A histidine on one helix of the target marks the middle of this site, with further histidines beside it and a stretch of hydrophobic side chains running out to a loop. The target is a PRD domain-containing protein from Propionispira, possibly just one domain of it, and the binder is a 74-residue helical minibinder. All structures and binding effects here are computed, and none has been checked by experiment.

Target sequence: MKTKVLQQILRDASLDAEGNVLLKKTLDDIEEILIDTRNCIPDERYLAVGHHMAEVIKRAQRGEVLAKIDQDTEDQIEGSYKEKSRNILTSLKSLGDTTTSSSEIILLAIHLQCASNGF

Starting binder: SIFEEALFFLRFLLNMPSKDSLLIVKIYFEIAIKQIDDDDDDEDDEERDLERERMKEVLIEAWNRFLRSYRRFQ

Here is the predicted structure of the unmutated complex.
Amino acid sequence: MKTKVLQQILRDASLDAEGNVLLKKTLDDIEEILIDTRNCIPDERYLAVGHHMAEVIKRAQRGEVLAKIDQDTEDQIEGSYKEKSRNILTSLKSLGDTTTSSSEIILLAIHLQCASNGF
Amino acid sequence: SIFEEALFFLRFLLNMPSKDSLLIVKIYFEIAIKQIDDDDDDEDDEERDLERERMKEVLIEAWNRFLRSYRRFQ
Repeated sequence: MKTKVLQQILRDASLDAEGNVLLKKTLDDIEEILIDTRNCIPDERYLAVGHHMAEVIKRAQRGEVLAKIDQDTEDQIEGSYKEKSRNILTSLKSLGDTTTSSSEIILLAIHLQCASNGF
Repeated sequence: SIFEEALFFLRFLLNMPSKDSLLIVKIYFEIAIKQIDDDDDDEDDEERDLERERMKEVLIEAWNRFLRSYRRFQ
């Protein structure tokens, strides 16, 4: 279904073998979540989420921690998407604890919300 | 880096501005600027200071371009 977009994401990300396994798994989990809210994910949204997830994996592999953001911005994100984001990021704990920082949770959550709502 | 990711989305979402797209790029912009500012602590390196200023200018320009597109879309 999304085979061509997935291959583009993998080529652009240039991850190692562990990273590719984790990216494919998390994108499968994300697609399952988003299909529950919509019949089909637009390719552009799948690419955006995949690009972001590749960056999450790269940051985790480098131990890079994102700066925290304002609480007021966080309030615009539905709590259900924050929970879904936390669950996905927790599945990356093999790369360390940086994946579940507040800014990582918020960034993935807004990507999920946007993809679920469409353009 | 978060700087490169922020620029990617500011440009990727430029022609598809929505309330959610604005929220995405706003969050990236805030994190990227704060990360540049946090990197500018006690280190006395004029060349790095100039590079950080250029990075912020690039982000600000991309952010302003997105805002102009968003306003036209409304």

That central histidine is the target's H52. The binder's E5 and Y28 hydrogen-bond to it, and its F9 rests against it. Binder helix 1 lies along the helix bearing H52, while helix 2 covers the target's L107 and I110 and reaches its loop around L66. Mutations always refer to the binder.

## Step 1: I2K and Q35V

With I2K and Q35V, predicted binding is much weaker. Originally, I2 in helix 1 and Q35 in helix 2 both lean on the target's L66, and Q35 hydrogen-bonds to the backbone of target V65 and A67. The variant cannot be placed reliably. A charge beside a leucine and the loss of an amide are both plausible costs.

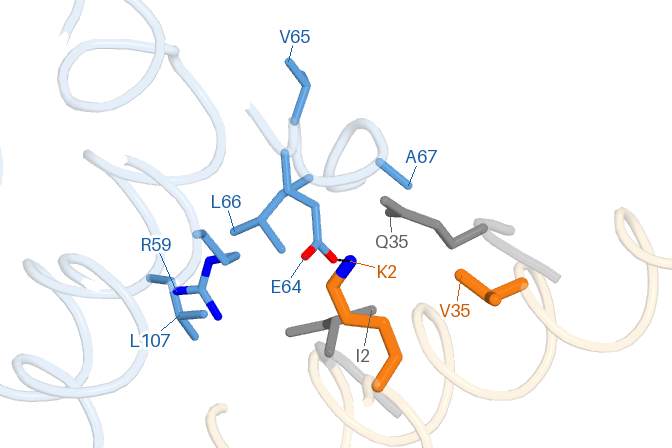
I2K and Q35V near target V65, L66 and A67, with old side chains gray, new ones orange and target residues blue. Dashes in these pictures mark polar contacts in a single prediction; a bond that most other predictions lack is treated as absent in the text.

## Step 2: Y28S, E30K and Q35S

Three mutations in helix 2, Y28S, E30K and Q35S, rank far worse. The binder's Y28 had bridged target H52 and H111 with hydrogen bonds while covering L107, and serine is too short for that job. Q35 is shortened too, while E30 had only grazed the target. No dependable pose emerges, so the blame cannot be divided.

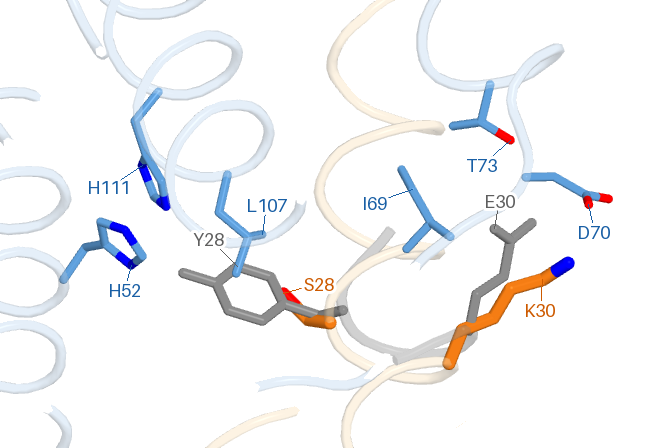
E30K and Y28S, with the variant laid onto the earlier pose, near target H52, D70, L107 and H111.

## Step 3: S21K and E30G

S21K with E30G leaves predicted affinity about level, and the starting design remains the running best. Both sit at the fringe of helix 2's footprint. K21 brushes target E44 and C114, and G30 gives up faint contacts with target I69, D70 and T73. Neither original side chain seems to have contributed much.

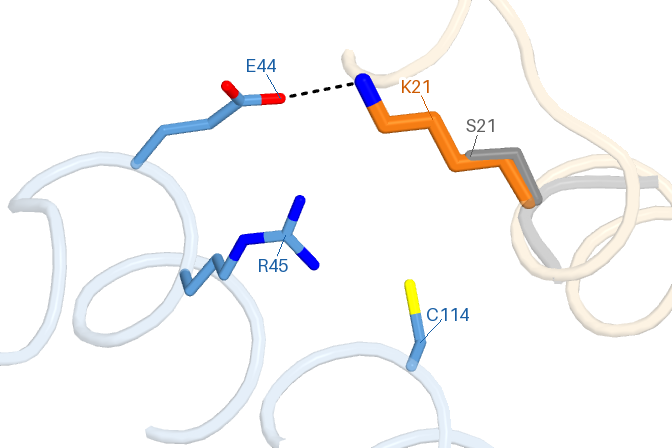
S21K beside target E44, R45 and C114.

## Step 4: E5Y, M16L and I24W

The combination of E5Y, M16L and I24W is computed to be strongly unfavorable. It removes the glutamate that forms a salt bridge with target R59, alters the loop residue touching target E44 and F119, and puts a large ring where I24 met target I110 and C114. Lost charge pairing or crowding could be responsible, but the modeled placement is too uncertain to tell.

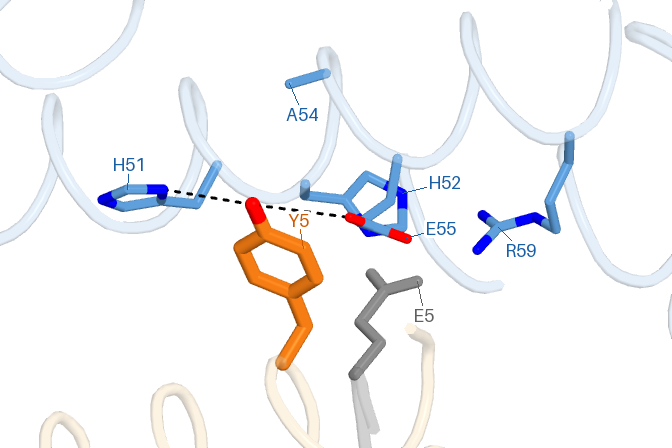
E5Y near target H52, E55 and R59.

## Step 5: L23H and Q35G

Predicted affinity falls sharply with L23H and Q35G. The binder's L23 lay against target Q76 and I110, whereas the more polar histidine only skims Q76. Glycine at 35 loses the hydrogen bonds to the target loop and is also a poor helix former. Helix 2 thus loosens its hold in separate places.

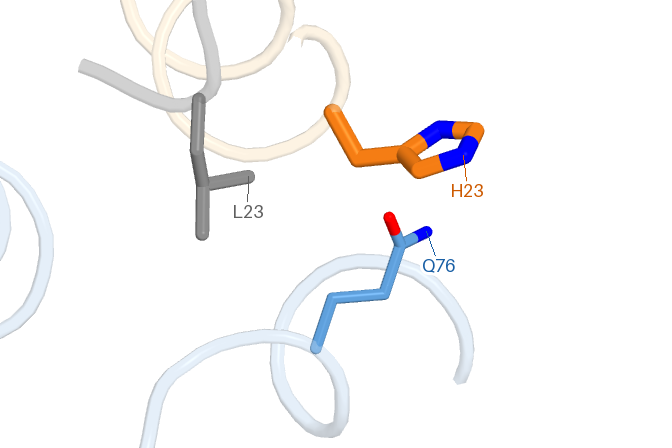
L23H beside target Q76, with the old binder laid onto the new pose.

## Step 6: F8L and Q35I

F8L together with Q35I ranks far below the running best. F8 in helix 1 had set its ring against target H51, and leucine offers no comparable flat face. Isoleucine at 35 has no side-chain group that can hydrogen-bond to the target loop. Both explanations are tentative, since the variant has no trustworthy pose.

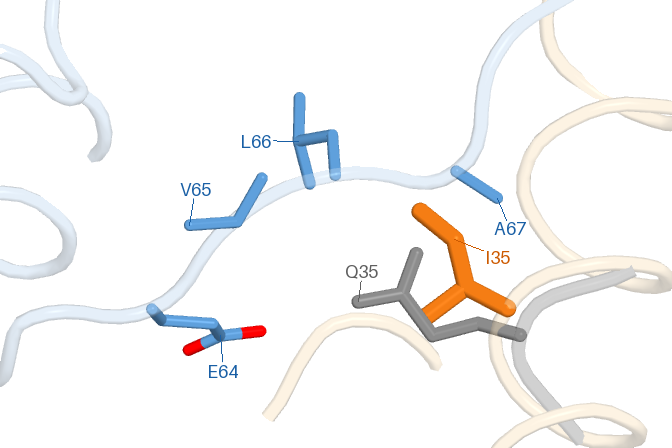
Q35I, with the variant laid onto the earlier pose, near target V65, L66 and A67.

## Step 7: E5Q and F12Y

E5Q and F12Y are predicted to be very harmful. Q5 hydrogen-bonds to target H52 and R59, but a neutral amide cannot keep the salt bridge. Y12 loses the phenylalanine's contact with target L47, and the binder's F9 slips off target H51 and H52. These conservative-looking swaps appear to unseat helix 1.

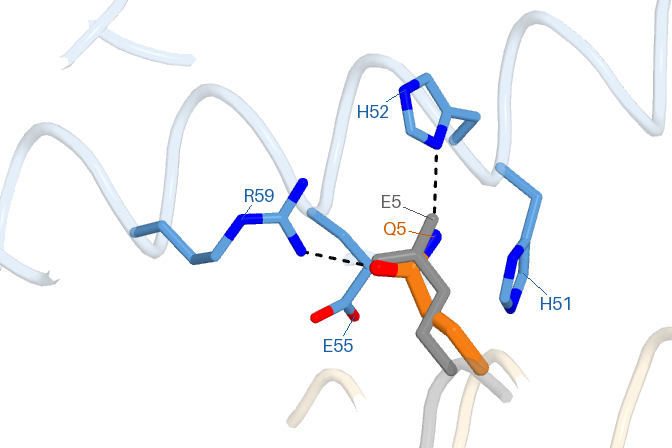
E5Q among target H51, H52, E55 and R59.

## Step 8: E5W and I24V

For E5W plus I24V, predicted binding weakens greatly. Tryptophan makes neither of the glutamate's links to target H52 and R59, and the binder's F8 and F9 both leave target H51. The smaller V24 still reaches target I110 but not C114. New contacts with target F119 and I77 apparently fail to compensate.

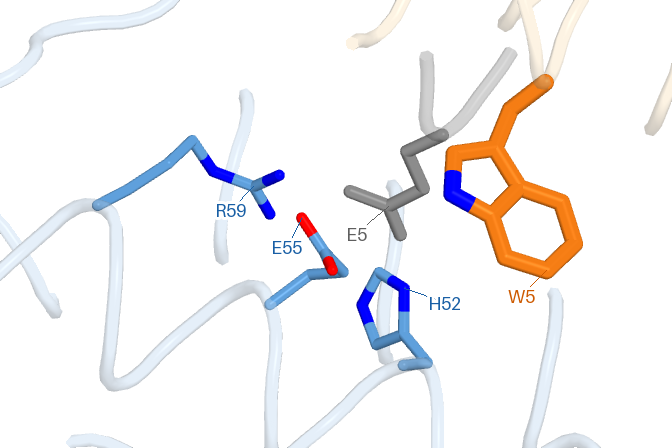
E5W near target H52, E55 and R59.

## Step 9: I27Y and Y28V

The design with I27Y and Y28V ranks about the same and is not kept. Y27 retains the isoleucine's contacts with target T73, I106, L107 and I110, and adds I69. V28 stays on target L107 but gives up the hydrogen bonds to H52 and H111. Either those bonds are dispensable or the larger residue at 27 offsets their loss.

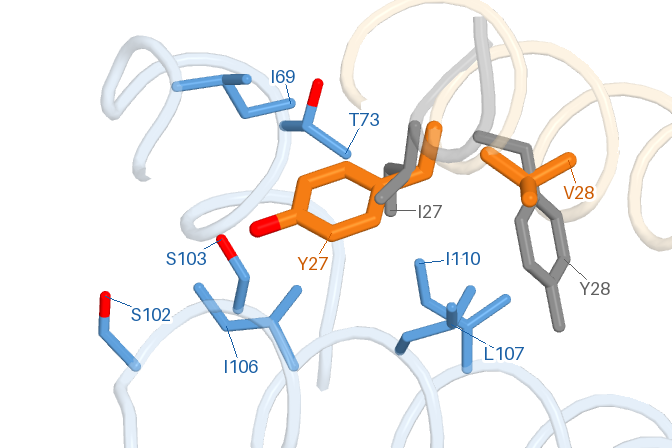
I27Y and Y28V near target I69, T73, I106, L107 and I110.

## Step 10: E5S, F12M and L23W

E5S, F12M and L23W lower predicted affinity. The short S5 no longer bonds to target H52 or R59, while M12 keeps target L47 and adds A48. W23 spreads across target Q76, I77, I110 and C114. That broader coverage might soften the loss at position 5, though nothing here separates the effects.

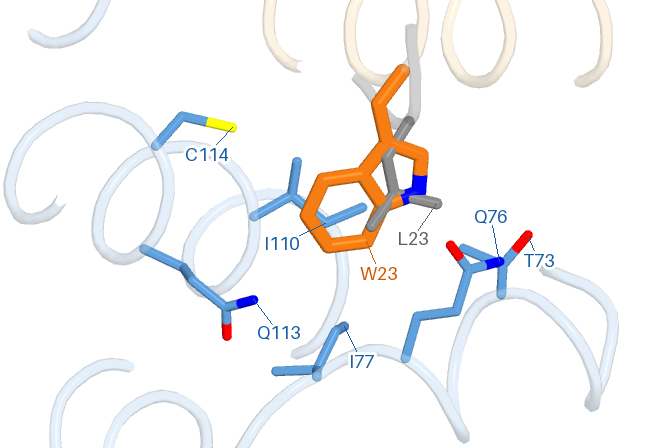
L23W against target Q76, I77, I110 and C114.

## Step 11: M16I and Q35W

M16I and Q35W are predicted to be roughly harmless, and the running best stands. I16 in the binder's loop loses target F119, and W35 has no lasting contact with the target. Small gains elsewhere, such as a hydrogen bond from binder D20 to target Q113, may compensate. The contacts do not explain why losing Q35 is tolerated here.

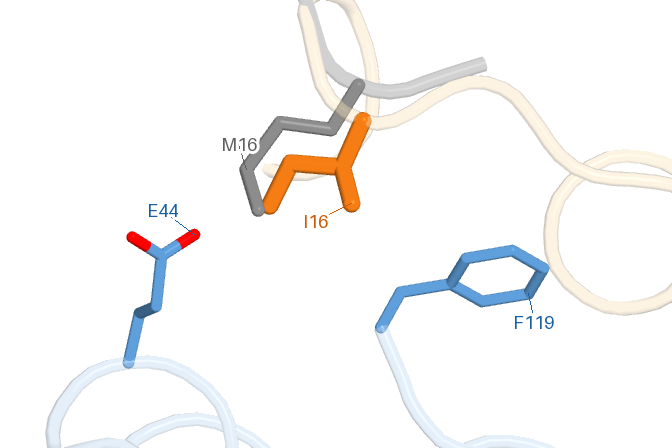
M16I near target E44 and F119.

## Step 12: F8M, K26L and I31L

Predicted binding is weaker with F8M, K26L and I31L. M8 still touches target H51, and L26 drops only glancing contacts. The clearest change is at 31, where isoleucine sat among target L66, I69 and L107, but leucine reaches just A67 and I69. Side-chain shape may matter in this hydrophobic patch even when size stays the same.

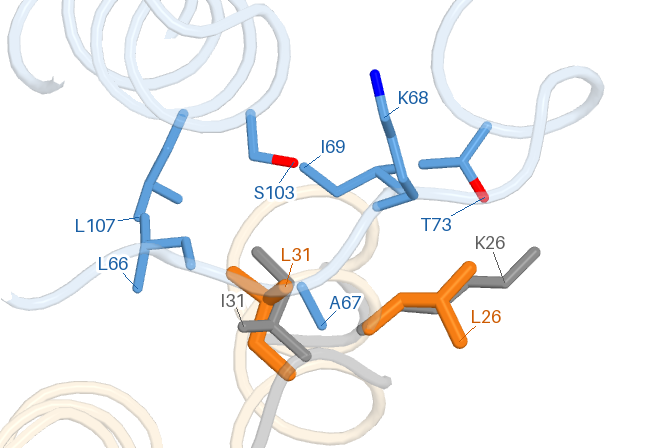
I31L and K26L near target L66, A67, I69, T73 and L107.

## Step 13: E5D, L23I and K26R

The trio E5D, L23I and K26R ranks much worse. D5 preserves the salt bridge to target R59 but loses the hydrogen bond to H52, suggesting that reach matters as well as charge. I23 holds target I110 and lets go of Q76. R26 gains a hydrogen bond to Q76, which does not rescue the design.

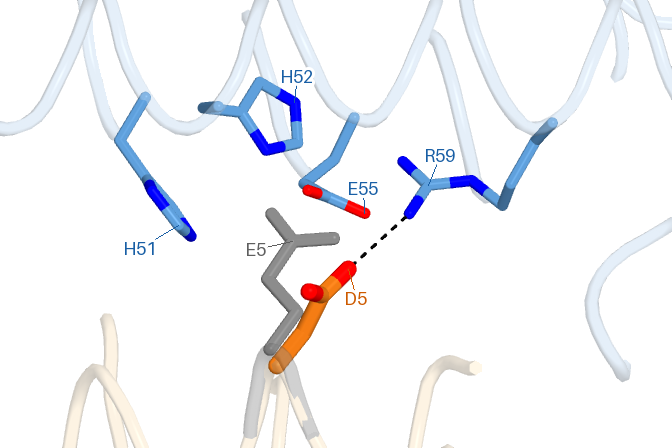
E5D among target H51, H52, E55 and R59.

## Step 14: E5L and I27V

With E5L and I27V comes a large drop in predicted affinity. L5 lies against target H51, H52 and E55 but cannot form polar bonds, and the binder's F9 and F12 lose contacts along the same target helix. V27 trades target I106 for I69. Hydrophobic contact at 5 looks like a poor substitute for the glutamate, although V27 may share the cost.

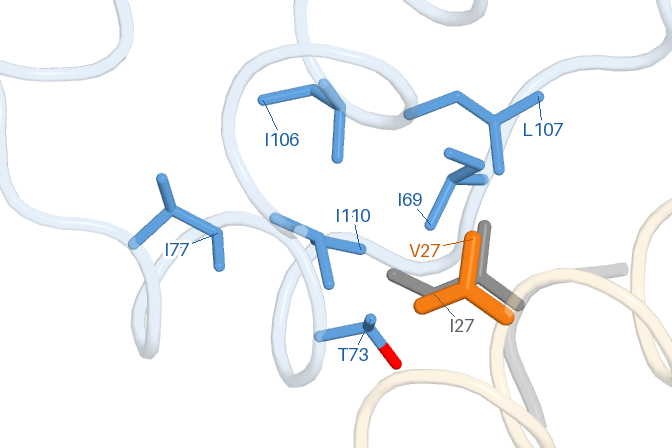
I27V near target I69, T73, I106, L107 and I110.

## Step 15: D20A and S21N

With D20A and S21N, predicted binding is stronger, and this design becomes the running best. Near the start of helix 2, A20 keeps contact with target C114 while giving up the aspartate's hydrogen bond to N117. N21 hydrogen-bonds to target R45, which serine only brushed. The new bond could be the reason, as could removing a charge near the target's hydrophobic residues.

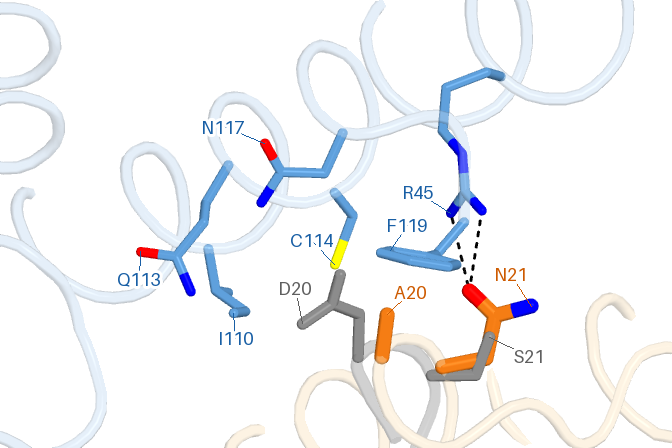
D20A and S21N near target R45, C114, N117 and F119.

## Step 16: E30K, Q35T and D45S

Adding E30K, Q35T and D45S raises predicted affinity, and all three are carried forward. In the running best, binder E30 hydrogen-bonded to target T73. K30 does so too and adds a salt bridge to target D70, replacing an acid near an acid with a complementary pair. T35 retains the hydrogen bond to the target's A67 backbone, while the binder's S45 stays clear of the interface.

The salt bridge is a likely contributor, but E30K also appeared in step 2, so it does not guarantee a gain.

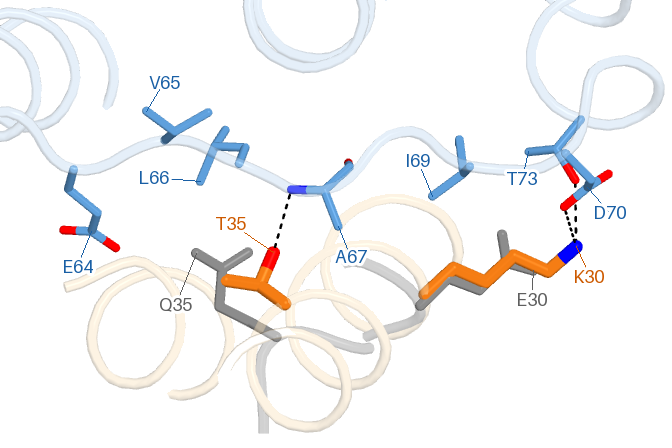
Q35T and E30K near target A67, D70 and T73.

## Step 17: I2V, K30S and K34P

I2V, K30S and K34P are computed to be highly unfavorable and are discarded. V2 still meets target L66, but the binder's backbone hydrogen bond to target E64 disappears. S30 loses target D70 and T73, and P34 leaves target A67. Proline may also distort helix 2 where it meets the target loop.

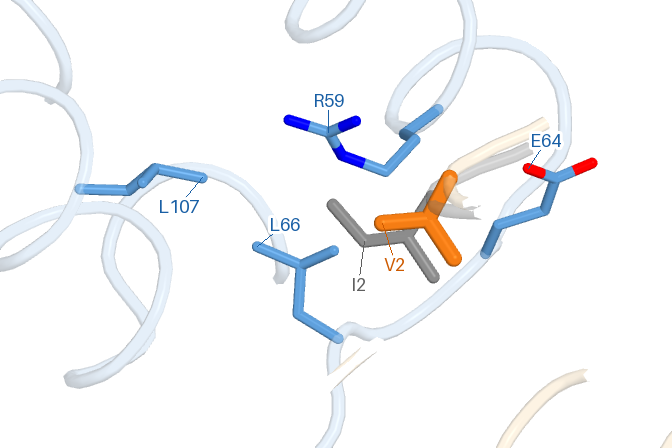
I2V near target E64 and L66.

## Step 18: E5Y, F9Y and E53K

The variant carrying E5Y, F9Y and E53K ranks far worse than the running best. Y5 loses target H52 and R59, and Y9 keeps only H111 from the phenylalanine's pocket of target A48, H51, H52 and H111. The added hydroxyl may not fit there. Binder position 53, in helix 3, is away from the target before and after, so helix 1 is the likelier cause.

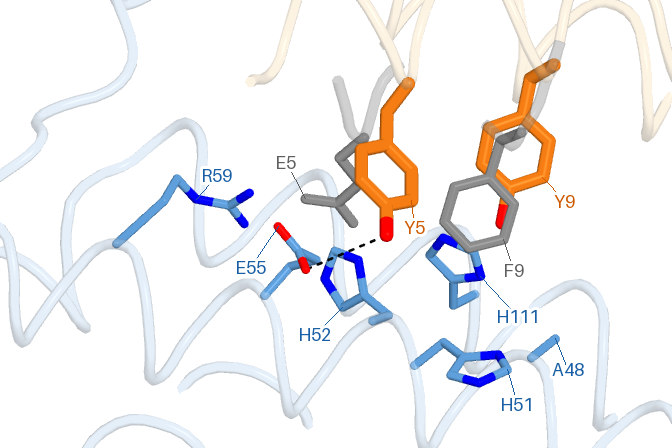
E5Y and F9Y near target A48, H51, H52, R59 and H111.

## What the predictions favor

The best design overall comes from step 16 and carries D20A, S21N, E30K, Q35T and D45S. It ranks better than the start, and its interface is modeled with confidence.

Final binder: SIFEEALFFLRFLLNMPSKANLLIVKIYFKIAIKTIDDDDDDEDSEERDLERERMKEVLIEAWNRFLRSYRRFQ

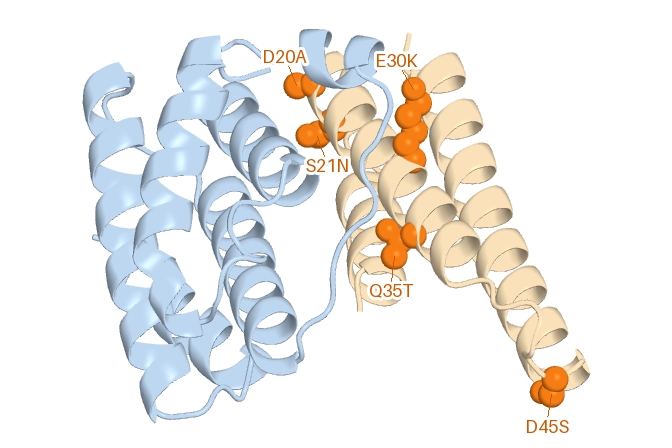
The final complex, with the target pale blue, the binder pale orange and side chains that differ from the start as orange spheres.

On helix 1, the predictions favor glutamate at binder position 5, with the charge and length to engage both target R59 and H52. Every design replacing it ranks worse, though always alongside other mutations. Phenylalanines at 8, 9 and 12 cover the target's L47, A48 and histidines, and isoleucine at 2 covers its L66.

On helix 2, the favored core is hydrophobic: binder L23, I24, I27 and I31 over target I69, L107, I110 and C114. Binder Y28 links target H52 and H111, although valine is tolerated there when paired with tyrosine at 27. Around that core, the predictions favor a small neutral residue at 20, an amide at 21 for target R45, a positive charge at 30 for target D70, and a hydrogen-bonding side chain such as threonine at 35 for the target loop.

They argue against replacing E5, adding hydroxyls to the phenylalanines at 9 and 12, trimming the isoleucines at 24 and 27, and putting proline or glycine where helix 2 meets the target loop.